How does an antibody grip a stretch of protein in which acidic side chains sit among aromatic rings? Carboxylates are costly to take out of water unless they find polar partners, rings tend to favor nonpolar company, and any backbone that becomes covered still needs hydrogen bonds. This was the problem posed by a site made of strand and loop residues on Immunity protein 8, from Bacillales.

The target sequence was: MLVIKALTNIHEDWGESFEDFCIYYQLDVGLEGVEGASDMFSFEVISPARLNNVIEDIEIGRGYLIMKDYDQNKVEQTVKRLVEMSREEDLDDALKNLSKYFRWDMDN

The starting design was an antibody Fv with these variable domains: VH: QVQLQESGPGLVKPSETLSLTCTVSGFSIDTAIIHWVRQAPGKGLEWLGVILNEENIHYNTPFTSRLTISVDTSKNQFSLKLSSVTAADTAVYYCARQLDSSLGHWGQGTLVTVSS VL: EIVLTQSPDFQSVTPKEKVTITCRASQSVINYLHWYQQKPDQSPKLLIKHASELMSGIPSRFSGSGSGTDFTLTINSLEAEDAATYYCQQSFSRLSTFGQGTKLEIK

Predicted structure:
């Protein structure tokens, strides 16, 4: 069963206003009860104002959680729900499901 | 015209609470991010904390038990309270407005002396 | 806690010389490193944000470079009014920090 091993706030980038932010997260997931093995994902919690400034032309939007006002509890609850929704009997299928939302570190 | 002005008592007795206000003008206080920084005489700058809004306030680790930062948007004021002060808290206190992660606008500073 | 170490602590310089001040971070701050100038009895003034972005109204003799852990502030042709204390600051961490400062005096 896929579970969250860690959810880490790596960096917070705030502009002039608390309505202008981009917060960088790392998500580590793995099988429940299995230690020392996890898969790493990344995503950004981004405000609409910041998103407007970073998009050059077209952006698919994978790896963004868009929030008007930053709320760490809502981020945690949303990530938990997405991990639960991504669960499958086969771990690789669960990780592929999760990669639809978050950027998977699979360049290894 | 962007302006920040610190004000406070100038002199505070040891063990008492230091209270400062930062009155702002020339920008919208509703969404502004304000930092507090101090400088002991002859010493460097020391970051104290930041207020993003009433629910997001962060303090430098040594001050977490003594420092309170707040905002009153109806008065265009930010406030700092530092409890249980000692001579080591004697410093010029600054408020500063954030500009793209940096501190783009600073108040003039106010000296607070802790002496019996 | 991210510690910023400036070098040198103090430097006596002659006008028109090139001055280099360094700031070394205990861990990577990417480009979230900013430089301030503080003259006696004045508030700090933002010179450079994000390692190399010169603020409007700052003379072009000031420049900044670096990323990660090693950063440099350069004054290409020092002028008398540049006598001040210079600080670096990181905003990468939620808990921001300043370097200890570098004082420049004019000979």

All structures and outcomes here were predicted rather than measured, and real binding may differ. Antibody residues carry H: for the heavy chain or L: for the light chain, while target residues have no prefix. Numbering runs sequentially along each chain. Each mutant was made from, and compared with, the best design so far, called the incumbent.

In the starting model, L:Tyr32 lay against His11 and Asp13, L:Phe92 against His11, and L:Arg94 formed a salt bridge with Glu12. From CDR-H3, H:Gln98 and H:Ser101 hydrogen-bonded to the backbone around Trp14, while H:Arg97 paired with Glu16. H:Leu52 rested on Trp14, and H:Thr31, H:Ile33 and H:Asn53 gathered around Phe18.

The first mutant, H:Glu55 to Arg in CDR-H2, scored level with the starting design. The glutamate had no persistent partner, and the arginine only grazed Asp69, Tyr70 and Asp71. A positive charge near two aspartates can be attractive, but no salt bridge formed, and the replacement was not kept.

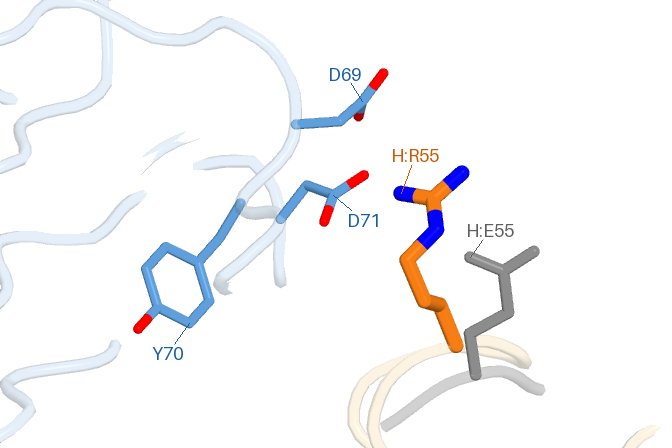
H:Glu55 to Arg is shown near Asp69, Tyr70 and Asp71, with the old side chain in gray, the new one in orange and target residues in blue. Dashes in these pictures mark polar contacts in a single prediction; the text goes by what most predictions agree on, which may be fewer bonds.

Changing H:Asp30 to Ser in CDR-H1 made no appreciable difference to the prediction. Both side chains merely brushed Phe18, which suggested that this position lay too near the rim for the lost charge to matter. The aspartate stayed.

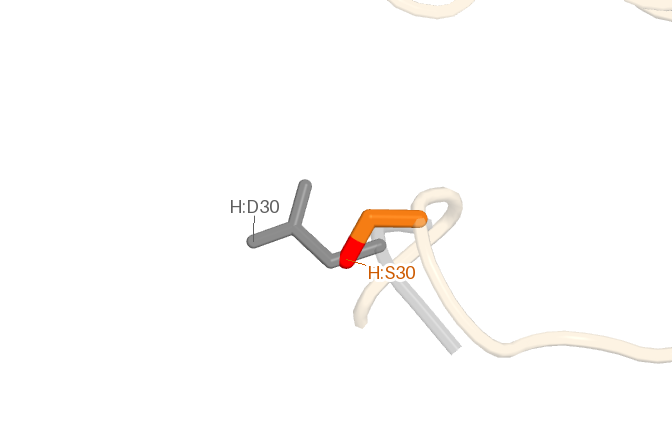
H:Asp30 to Ser is shown, with no target residue near enough to be drawn.

H:Ile33 to Lys, in the same loop, was expected to hurt. The isoleucine had nestled against Glu16, Ser17 and Phe18, whereas the mutant could not be placed reliably on the target, so the lysine's contacts were unknown. A long, charged chain was plausibly a poor substitute for a compact hydrocarbon in this spot, even with a glutamate nearby. The incumbent stood.

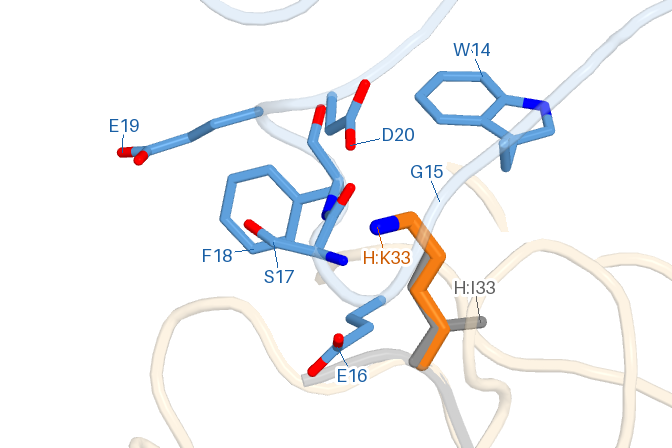
H:Ile33 to Lys is overlaid on the earlier design's pose, beside the target stretch from Trp14 to Asp20.

A mutant combining H:Arg97 to Val, L:Ser91 to His and L:Phe92 to Leu scored below the incumbent and was dropped. In CDR-H3, valine could not supply the arginine's salt bridge to Glu16. In CDR-L3, the serine had only skimmed His11, while the phenylalanine had leaned on it and hydrogen-bonded to it through the antibody backbone. No dependable arrangement of the complex emerged. The lost charge, the lost ring or the added bulk could each have been responsible.

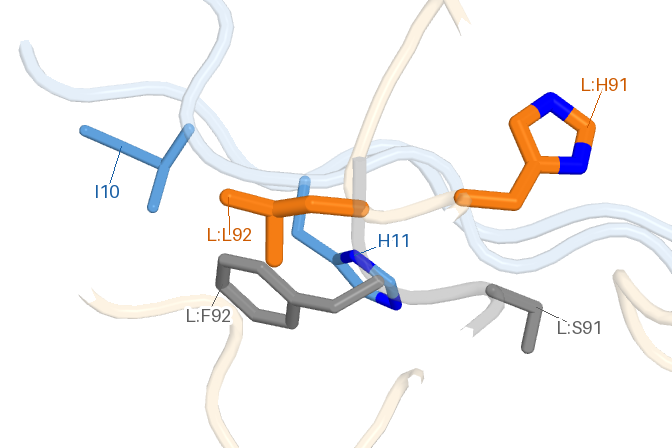
L:Phe92 to Leu and L:Ser91 to His are shown with Ile10 and His11.

With H:Gln98 to His in CDR-H3, the antibody outperformed the incumbent in silico. Histidine preserved the glutamine's hydrogen bonds to the backbone of Trp14 and Gly15 and also settled against Trp14. An imidazole offers polar nitrogens and a flat face together, and that combination probably outweighed the loss of a hydrogen bond from the H:Ser101 side chain to the Trp14 backbone. This mutant became the incumbent.

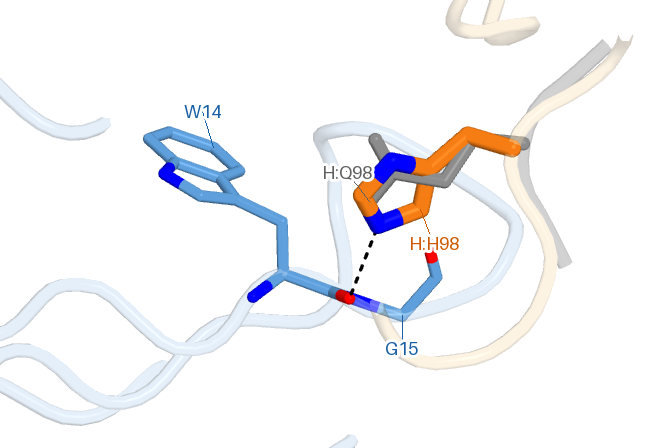
H:Gln98 to His is shown beside Trp14 and Gly15.

The mutant carrying H:His58 to Arg in CDR-H2 was expected to be a stronger binder, and it took over as incumbent. Histidine had scarcely reached Glu12, but the longer, positively charged arginine formed a salt bridge with it. Elsewhere, H:Asn56 gained a hydrogen bond to the Tyr70 backbone and L:Arg94 drew closer against Glu12, although the bond between the backbones of H:Ser101 and Trp14 disappeared. The new charge pair was the likeliest source of the gain.

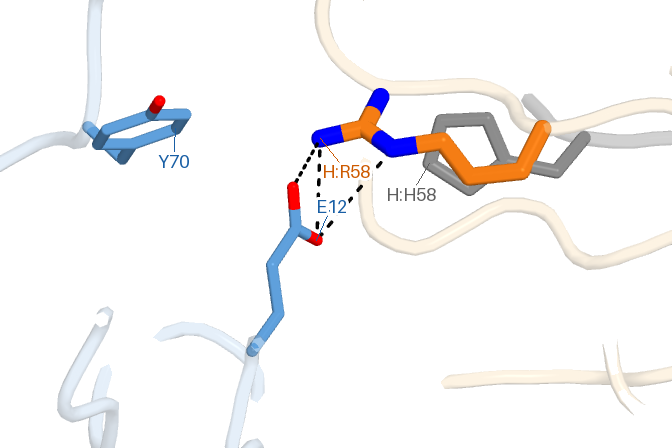
H:His58 to Arg is shown with Glu12 and Tyr70.

H:Asp100 to Tyr in CDR-H3 underperformed in silico. The aspartate had made only glancing contact with Trp14, Gly15 and Glu16. The tyrosine pressed against Gly15 and Glu16 and added a main-chain hydrogen bond with Gly15. However, H:Thr31 no longer sat snugly on Ser17, and H:Asn56 lost its bond to Tyr70. Accommodating the large ring may have disturbed the fit of the other loops, so that a local gain became a net loss. The aspartate was retained.

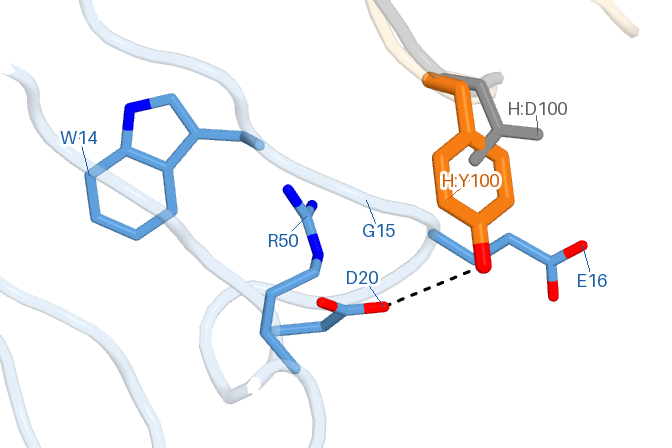
H:Asp100 to Tyr is shown among Trp14, Gly15, Glu16, Asp20 and Arg50.

Changing H:Leu52 to Lys in CDR-H2 gave what was expected to be a weaker binder. Like the leucine, the lysine lay on Trp14, and it also reached Phe18 and formed a salt bridge with Glu12. Meanwhile, L:Arg94 lost its own bridge to Glu12, and the bond from H:Asn56 to Tyr70 broke. The lysine thus appeared to trade one charge pair for another while bringing a charge into an aromatic neighborhood. It was not carried forward.

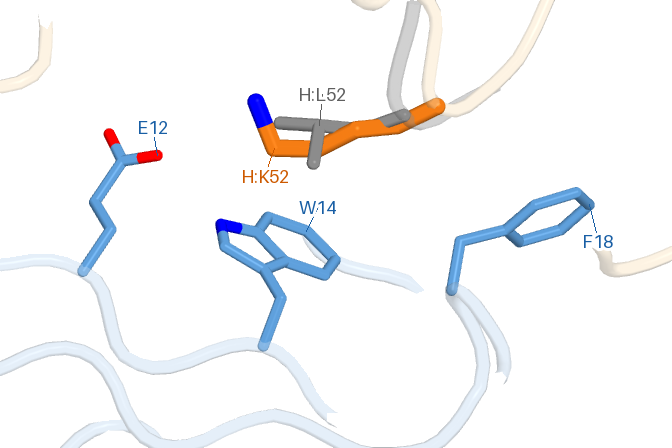
H:Leu52 to Lys is shown with Glu12, Trp14 and Phe18.

Together, H:Asp30 to Ile, H:Thr31 to Arg and L:Phe92 to Asn scored far below the incumbent and were discarded. The aspartate had been peripheral, but the threonine had hydrogen-bonded to Ser17, paired its backbone with that of Phe18, and fitted along Ser17, Phe18 and Glu19. The phenylalanine had covered His11. The mutant's placement was too uncertain for new contacts to be read. Crowding by the arginine and loss of the light-chain ring were both reasonable suspects, but their effects could not be separated.

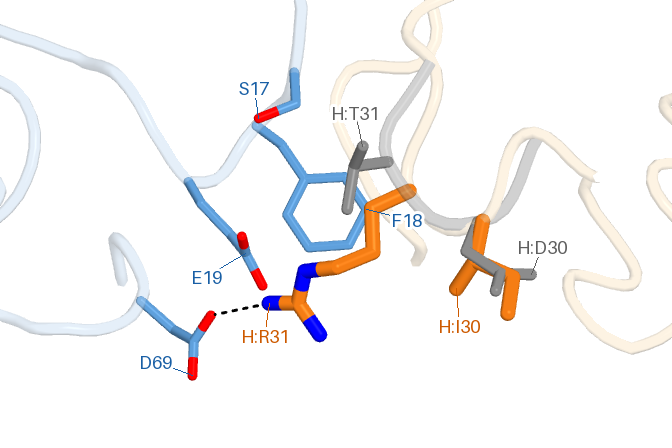
H:Thr31 to Arg and H:Asp30 to Ile are shown with Ser17, Phe18, Glu19 and Asp69.

On its own, L:Phe92 to Val was expected to hurt. Valine still touched His11 and kept the hydrogen bond from its own backbone, so the pattern of contacts did not explain the result. One possibility was that a small, branched side chain covered the histidine less well than a broad ring did. Phenylalanine remained in the incumbent.

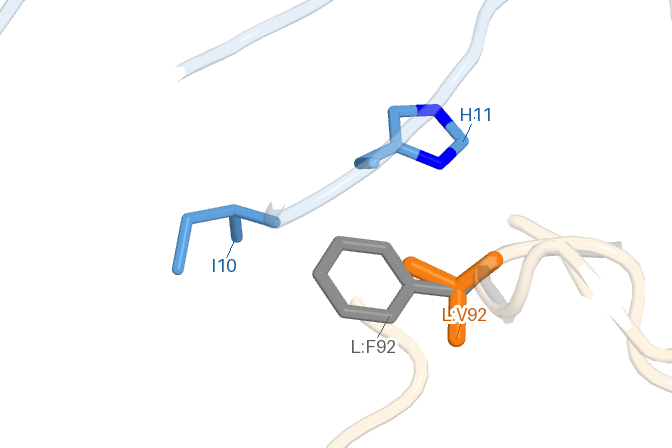
L:Phe92 to Val is shown beside Ile10 and His11.

The replacement H:Thr31 to Asn left the prediction about where it was and was not adopted. Asparagine maintained the backbone pairing with Phe18 and close contact with Ser17 and Phe18, but gave up the hydrogen bond to Ser17 and the contact with Glu19. The backbone pairing and the fit of a small side chain therefore seemed more important than the threonine hydroxyl.

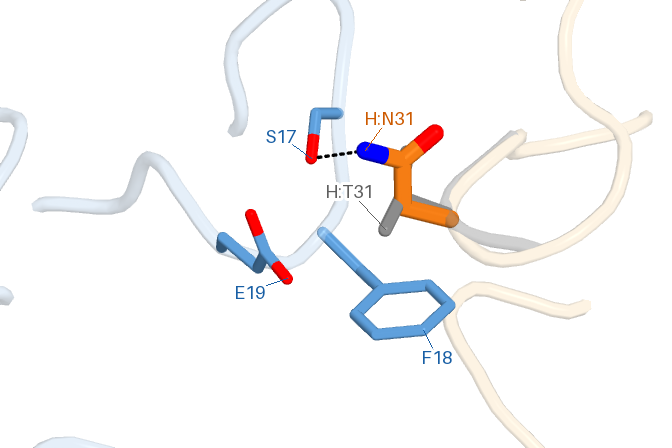
H:Thr31 to Asn is shown with Ser17, Phe18 and Glu19.

H:Ser101 to Met in CDR-H3 scored above the incumbent and was kept. By this stage the serine had lost its original hydrogen bonds and lay only loosely beside Asp13 and Trp14. Methionine made firm contact with both, and neighboring H:Asp100 gained a hydrogen bond to the Glu16 backbone, though H:Thr31 eased away from Ser17. The long, flexible side chain probably helped by covering surface that the serine could not reach.

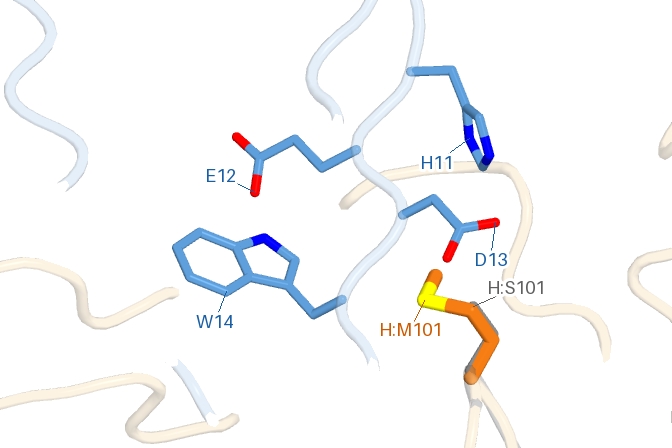
H:Ser101 to Met is shown alongside His11, Glu12, Asp13 and Trp14.

A mutant joining H:Leu52 to Ile, L:Phe92 to Tyr and L:Arg94 to His outperformed the incumbent in silico, and all three replacements were carried forward. Isoleucine extended the leucine's contact with Trp14 to include Phe18, as lysine had, but without a charge. Tyrosine met His11 just as phenylalanine had. Histidine gave up the arginine's salt bridge while staying against Glu12, and it also lay on Asn9 and hydrogen-bonded to that residue's backbone. With H:Arg58 already paired to Glu12, the light-chain charge may have been dispensable. No single replacement could be credited with the gain.

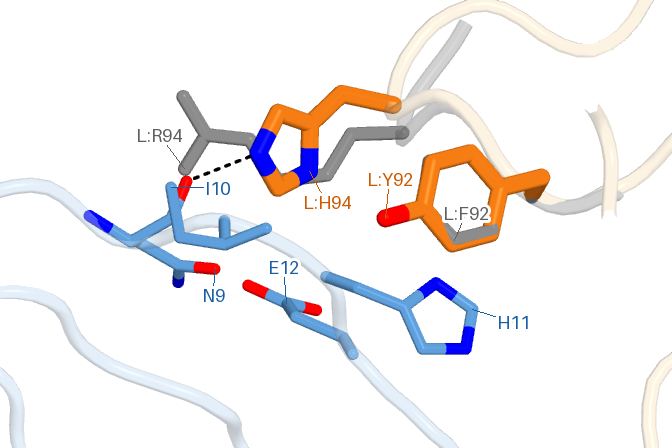
L:Arg94 to His and L:Phe92 to Tyr are shown with Asn9, Ile10, His11 and Glu12.

H:Leu103 to Phe in CDR-H3 was expected neither to help nor to hurt. Neither residue made lasting contact with the target, so the ring apparently had nothing to engage, and the leucine stayed.

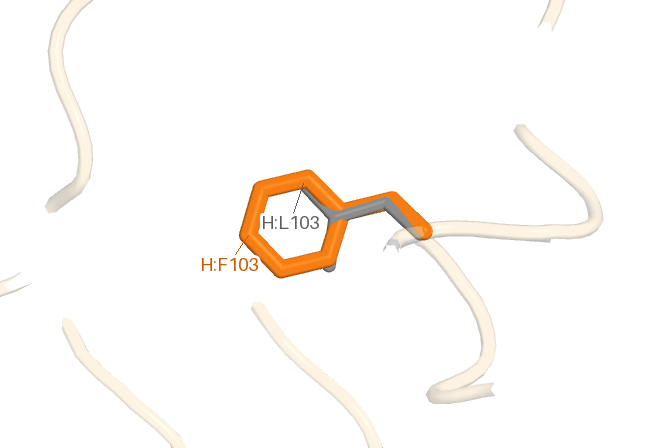
H:Leu103 to Phe is shown, with no target residue within drawing range.

With L:Tyr92 to Trp, the mutant scored on a par with the incumbent. Tryptophan reproduced both the contact with His11 and the hydrogen bond from the antibody backbone. A single ring seemed to provide all the coverage that was useful here, and tyrosine was retained.

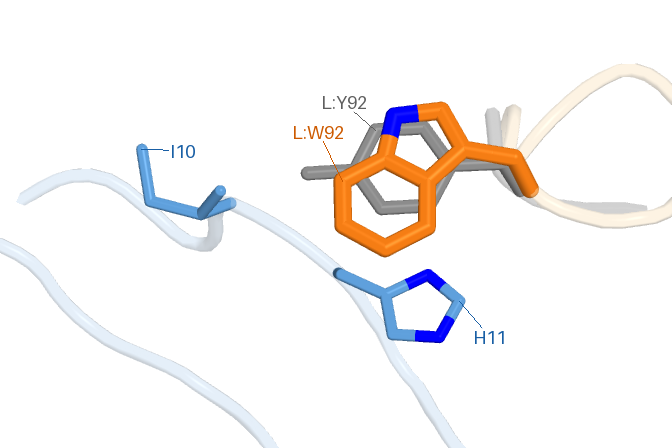
L:Tyr92 to Trp is shown beside Ile10 and His11.

The best design overall combined H:Leu52 to Ile, H:His58 to Arg, H:Gln98 to His, H:Ser101 to Met, L:Phe92 to Tyr and L:Arg94 to His. It scored far above the starting antibody, and its interface was predicted with confidence.

Its sequence was: VH: QVQLQESGPGLVKPSETLSLTCTVSGFSIDTAIIHWVRQAPGKGLEWLGVIINEENIRYNTPFTSRLTISVDTSKNQFSLKLSSVTAADTAVYYCARHLDMSLGHWGQGTLVTVSS VL: EIVLTQSPDFQSVTPKEKVTITCRASQSVINYLHWYQQKPDQSPKLLIKHASELMSGIPSRFSGSGSGTDFTLTINSLEAEDAATYYCQQSYSHLSTFGQGTKLEIK

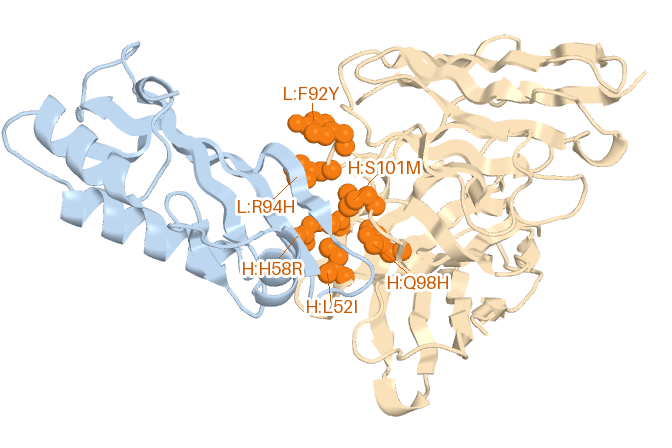
The whole final complex is shown with the target in pale blue, the antibody in pale orange and the side chains that differ from the start as orange spheres.

For this target, the predictions favored uncharged side chains around Trp14 and Phe18: branched hydrocarbons at H:33 and H:52, methionine at H:101, and at H:98 a histidine that could both lie against Trp14 and hydrogen-bond to the backbone. The acidic residues Glu12 and Glu16 were met by arginines at H:58 and H:97, although only the former was tested alone. A small polar residue at H:31 suited the backbone pairing with Phe18. On the light chain, the favored design set aromatic rings at L:32 and L:92 against His11, with histidine at L:94 reaching Asn9.

The predictions argued against lysine at H:33 or H:52, a bulky tyrosine at H:100, and a small side chain such as valine at L:92. The single replacements at the outlying positions H:30, H:55 and H:103 offered no evident benefit. Added contacts tended to be favored when their chemistry matched the nearby target surface and the rest of the interface stayed largely in place.